Student: How does a nanobody hold a site that mixes charged arginines, hydrophobic patches and exposed backbone? The target is large ribosomal subunit protein uL30 from a Chloroflexota bacterium.

Target: MAARRTSSNPRTIKVKWVRSEIGHKAAARGTIRALGLRRLHHTVVVADTPQIRGMLRRVAFLVEVTEPGAEGSAE

Starting nanobody: EVQLVESGGGLVQPGGSLRLSCAASGRTDGISSMGWFRQAPGQEREFVALISWADGSTDYSDSAKGRFTISRDNAKNTVYLQMNSLKPEDTGVYFCAAFVQRGVINVYWGQGTQVTVSS

Co-folded model of the target and the binder:
Amino acid sequence: MAARRTSSNPRTIKVKWVRSEIGHKAAARGTIRALGLRRLHHTVVVADTPQIRGMLRRVAFLVEVTEPGAEGSAE
Amino acid sequence: EVQLVESGGGLVQPGGSLRLSCAASGRTDGISSMGWFRQAPGQEREFVALISWADGSTDYSDSAKGRFTISRDNAKNTVYLQMNSLKPEDTGVYFCAAFVQRGVINVYWGQGTQVTVSS
């Protein structure tokens, strides 16, 4: 069947907290809590926005990010 | 949708103090935390302080710890940032952020308030 244009809005990202913030800058802890991550191995769903992406970049070493679909609407 | 209005920025000498305010309006149900980020020209927005809506716990960046205090008005969706012992490196646009959880976590930002620390 014909490919459809991407229409996902809002898009979401799954974020899992996988490494402790202990021994890292306090800003990383603040960012983790702002994203709603309450404990290690907790997964949250966040909106895929430039602002959230910037926050995830700051804590990339602490989290695993699962993208919506492998292609990311890049048809 | 959440609307955020910051106020309290300005020009201050090193060692001085400012108090920022941020009022949230609109659909404020689901706010999980509010806080402050700042951005100097040519840099990315950096975390400054956060207060949790549920239990009032706070988090600060290393640069803010001991000098800045975030607080919340229990009767309103308003947060404050008391900034003491200001330094030139604190100069930047301070943005209020509201983190809202309605199944999906999203962030809403104010337009920012300029803080300039200069002698």

Tutor: Each calls for different chemistry. Initially, binder D59 forms salt bridges with target R29 and R33, binder F99 rests against target A34 and M55, and the CDR3 backbone hydrogen-bonds to a target strand. All structures and binding outcomes here are computed, not measured. Numbering is sequential along each chain, without an antibody scheme. Mutations are always in the binder, and each trial is compared with the parent, the best design so far.

Student: Does F99I with V107I leave the target bound more firmly?

Tutor: No, less firmly, by prediction. In the parent's CDR3, F99 meets target A34 and M55, and V107 meets target I52. The variant has no reliable pose. Both replacements are hydrophobic, so shape may matter, but their effects cannot be separated.

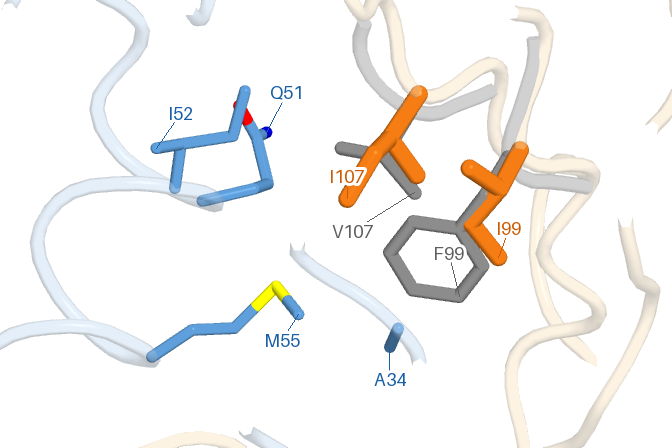
V107I and F99I beside target A34, Q51, I52 and M55, with old side chains gray, new ones orange and target residues blue. Throughout, dashed lines are the polar contacts of just the one model drawn; the discussion ignores those that don't recur across predictions.

Student: Is I105F deleterious?

Tutor: Yes, severely, in the model. I105 lies against target V44 and V46 while its backbone hydrogen-bonds to target V45 and A47. Phenylalanine yields no dependable pose, perhaps because its ring cannot fit where the backbones pair.

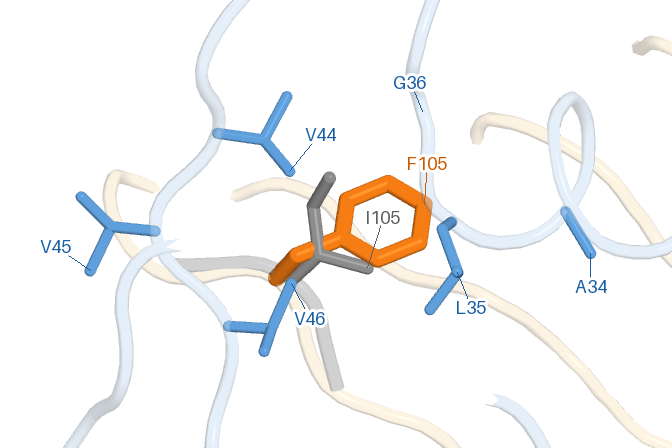
I105F with target A34, L35, G36, V44, V45 and V46.

Student: Does S33A with V104A weaken or strengthen the grip?

Tutor: It is predicted to weaken it greatly. S33 in CDR1 only grazes target A34, while V104 in CDR3 covers target T12, V45, V46 and A47. The variant cannot be placed confidently, and either the lost hydroxyl or the lost bulk could matter.

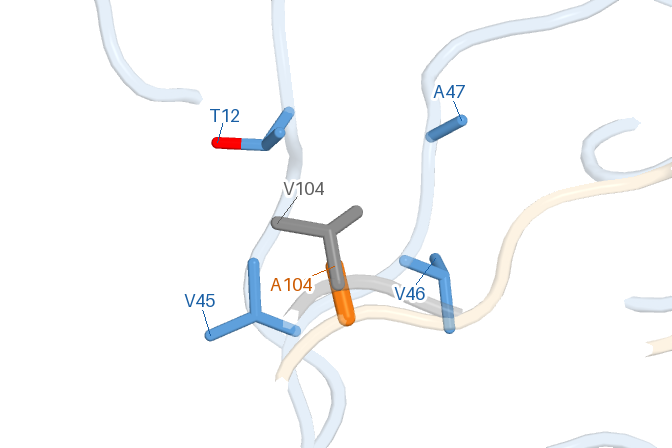
V104A with target T12, V45, V46 and A47.

Student: Summarise the consequence of S52V with I105V.

Tutor: Enhanced predicted binding, so this becomes the parent. V105 keeps the backbone bonds and target V46, trading target V44 for L35. In CDR2, V52 brushes target R33, where serine had no steady contact. Binder E44 gains a salt bridge to target R58, and binder S57 a hydrogen bond to target R33. Valine may suit the strand pairing, though neither mutation can take sole credit.

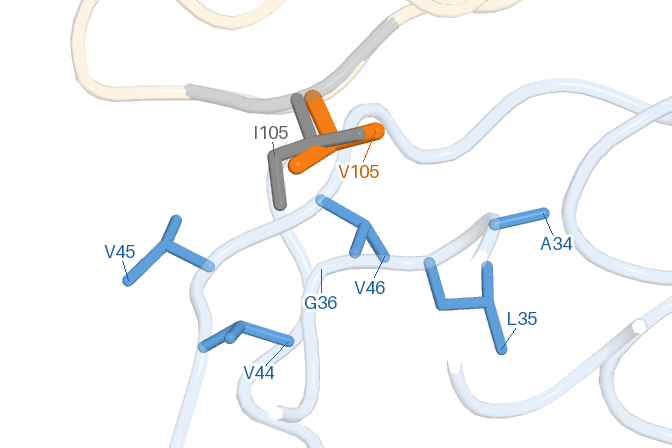
I105V with target A34, L35, G36, V44, V45 and V46.

Student: Verdict on S57I with V104A?

Tutor: Strongly detrimental, as computed. Isoleucine cannot make S57's hydrogen bond to target R33, and A104 keeps target V45 and V46 but gives up T12 and A47. Binder D62 also loses a hydrogen bond to the backbone of target A26, and binder V105 loses target L35.

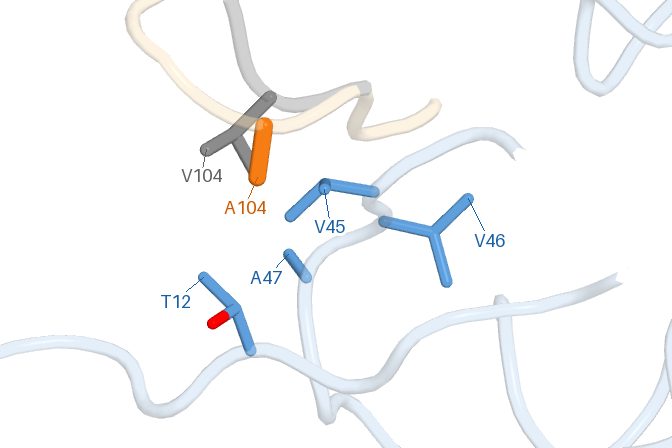
V104A beside target T12, V45, V46 and A47.

Student: Would T58R with D59G hold the target more firmly?

Tutor: No, the predicted hold is looser. Binder position 58 in CDR2 has no steady contact either way. Glycine removes D59's salt bridges to target R29 and R33, and binder E44's bridge to target R58 goes too. Losing the carboxylate is the likelier cause, though it is not isolated.

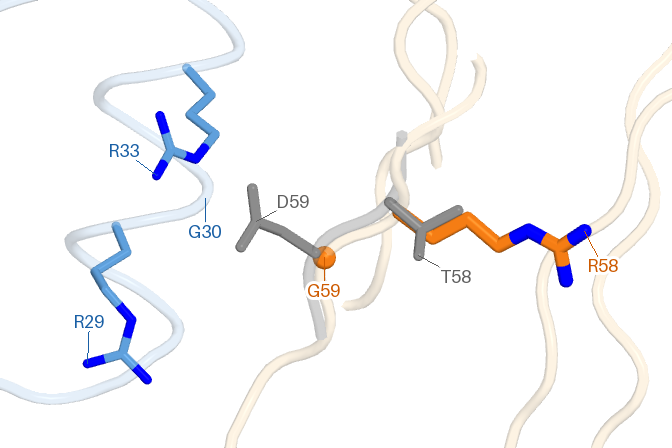
D59G and T58R with target R29, G30 and R33.

Student: Is G103R with V107I harmful?

Tutor: Yes, very harmful to modelled binding. G103 in CDR3 skims target V45, and V107 sits against target I52. Both mutations add bulk, and no trustworthy pose emerges to show which interferes.

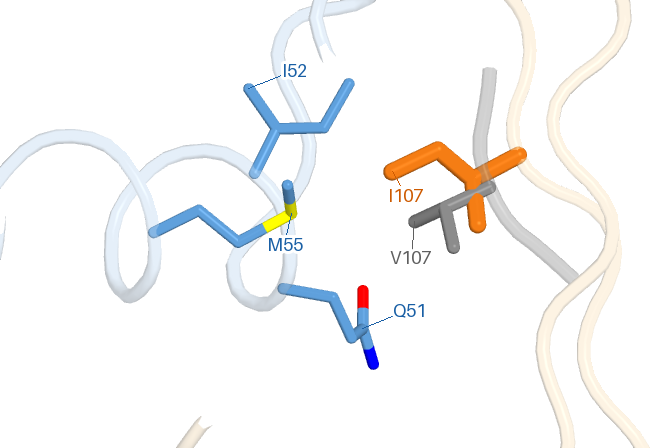
V107I with target Q51, I52 and M55.

Student: Does G103R alone weaken or strengthen the grip?

Tutor: Neither; the predicted grip is essentially unchanged, and the parent stays. Arginine skims target V45 just as glycine does. That points to V107I, alone or in combination, in the previous trial: the space beside target I52 may not take an extra carbon.

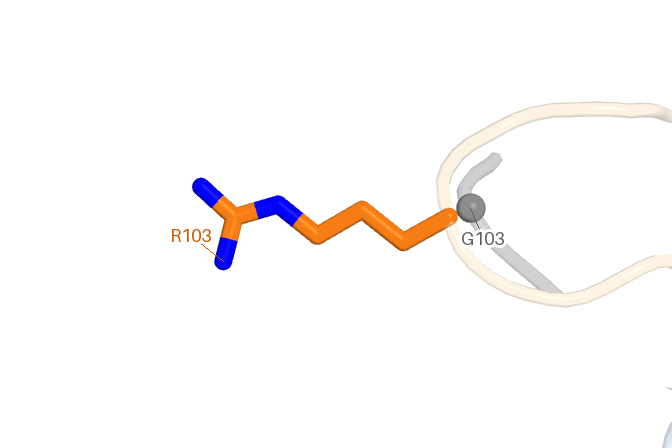
G103R, with no target residue near enough to be drawn.

Student: What is the consequence of S57I alone?

Tutor: Much reduced binding is predicted. The hydrogen bond to target R33 disappears, and isoleucine finds no lasting contact instead. A small polar group seems to suit that arginine. This mutation could also account for the drop when paired with V104A.

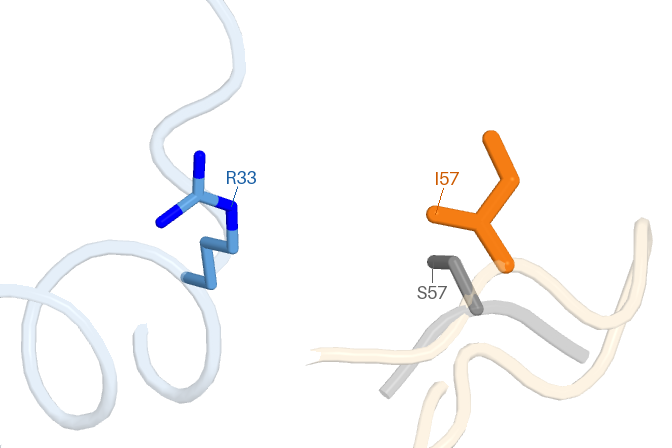
S57I with target R33.

Student: Verdict on F99T with V105F?

Tutor: Heavily detrimental, by prediction, with no credible pose. Threonine removes the ring lying on target A34 and M55, while phenylalanine replaces the compact valine beside target L35 and V46. The result echoes I105F, so it says little about F99T itself.

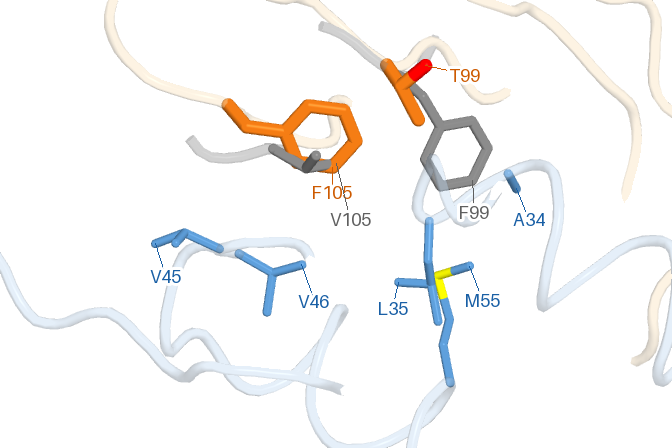
V105F and F99T, laid onto the parent's pose, with target A34, L35, V45, V46 and M55.

Student: Is the target held more firmly with F99L and N106W?

Tutor: No, far less firmly, the model suggests. Leucine lacks F99's broad face for target A34 and M55, and tryptophan is much larger than N106, which lightly touches target A47 and T49. Without a settled pose, lost packing and crowding both remain guesses.

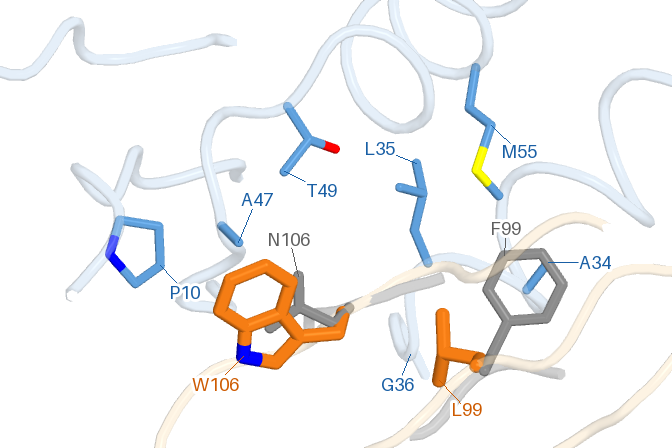
N106W and F99L with target P10, A34, L35, G36, A47, T49 and M55.

Student: Is T58Y with V105R deleterious?

Tutor: Yes, predicted binding falls sharply, and the pose is uncertain. T58 has no steady contact to lose, whereas R105 would bring a long, charged side chain to hydrophobic target L35 and V46. That mismatch is the more plausible cause.

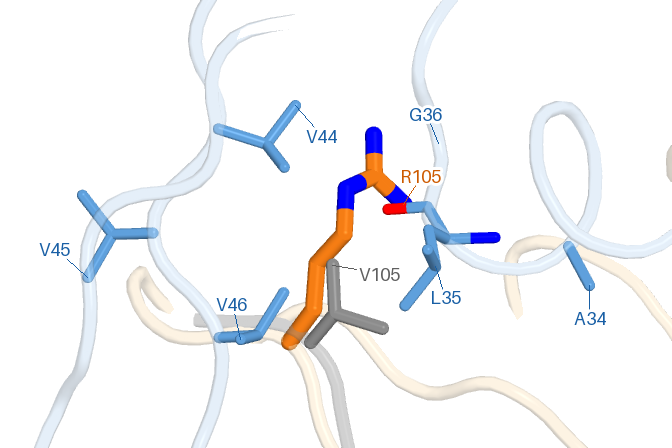
V105R with target A34, L35, G36, V44, V45 and V46.

Student: Does G30S with N106T loosen or tighten the grip?

Tutor: It loosens the computed grip. Binder position 30 in CDR1 stays out of steady contact, and T106 keeps a faint touch on target A47 but loses T49. Such small contact changes do not really explain the result.

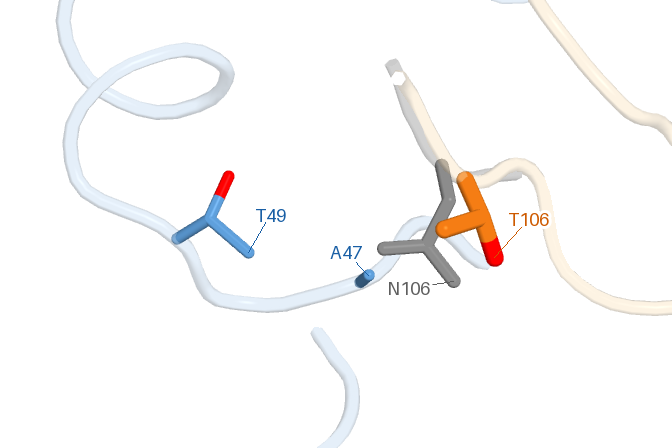
N106T with target A47 and T49.

Student: Summarise the effect of S32I.

Tutor: Predicted binding is enhanced, and S32I is carried forward. Serine at this CDR1 position has no steady contact; isoleucine grazes target A34, L35 and G36. Binder S33 gains a hydrogen bond to the backbone of target A34, and binder F99 now reaches target L35. The benefit may come largely from settling its neighbours.

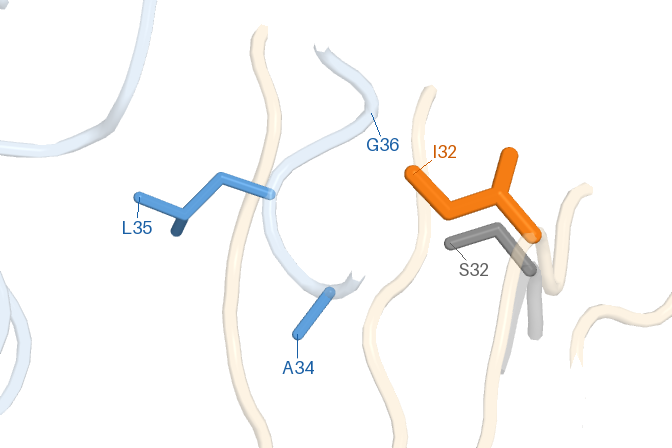
S32I with target A34, L35 and G36.

Student: Verdict on S33T with F99L?

Tutor: Very detrimental in the prediction, leaving no convincing pose. Threonine keeps a hydroxyl but adds a methyl beside S33's bond to target A34. Leucine replaces the ring spanning target A34, L35 and M55. Either could upset that closely fitted patch.

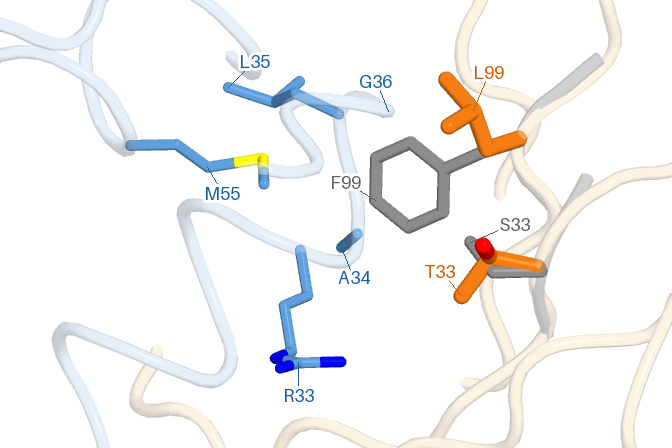
F99L and S33T, laid onto the parent's pose, with target R33, A34, L35, G36 and M55.

Student: Does A54R with V104A bind the target more firmly than the parent?

Tutor: Yes, more firmly, as modelled, and both are kept. In CDR2, A54 has no steady contact, whereas R54 lies against target R38. Arginines can stack their flat ends, which might offset the like charges. A104 again keeps target V45 and V46 while losing T12 and A47. Alanine is therefore tolerable in this setting, but neither mutation is tested alone.

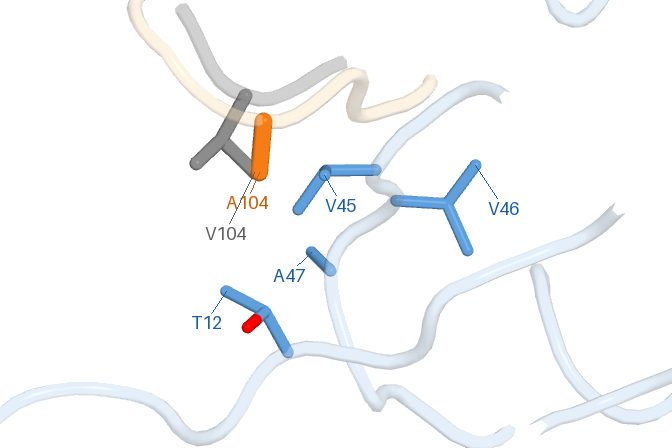
V104A next to target T12, V45, V46 and A47.

Student: Which design is best overall?

Tutor: This one, carrying S32I, S52V, A54R, V104A and I105V. It is predicted to bind far better than the start, with moderate confidence in its interface.

Final nanobody: EVQLVESGGGLVQPGGSLRLSCAASGRTDGIISMGWFRQAPGQEREFVALIVWRDGSTDYSDSAKGRFTISRDNAKNTVYLQMNSLKPEDTGVYFCAAFVQRGAVNVYWGQGTQVTVSS

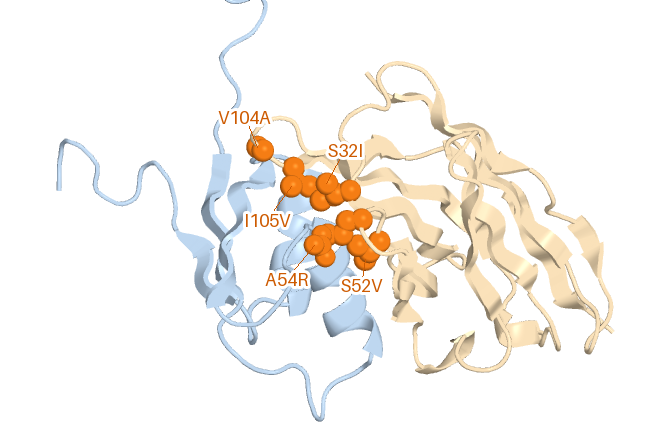
The whole final complex, target pale blue and binder pale orange, with side chains that differ from the start as orange spheres.

Student: What does this target want from a binder?

Tutor: The predictions favor a compact hydrophobic residue at binder 105, beside target L35 and V46, with its backbone paired to target V45 and A47. They favor keeping binder V107 against target I52 and F99 across target A34, L35 and M55, although those positions change only in paired mutations. Binder I32 appears to support that patch, along with S33's hydrogen bond, while framework F47 and CDR2 L50 pack along the target helix from A27 to A34.

The target's arginines mostly favor acidic or small polar partners: binder D59 for R29 and R33, binder S57 for R33, and binder E44 for R58. Binder R54 against target R38 is the exception. Binder 103 tolerates arginine, and 104 can be alanine, at least alongside R54. The predictions argue against phenylalanine at 105 and isoleucine at 57 and, less directly, against arginine at 105, extra bulk at 107, or losing the ring at 99 or the acid at 59.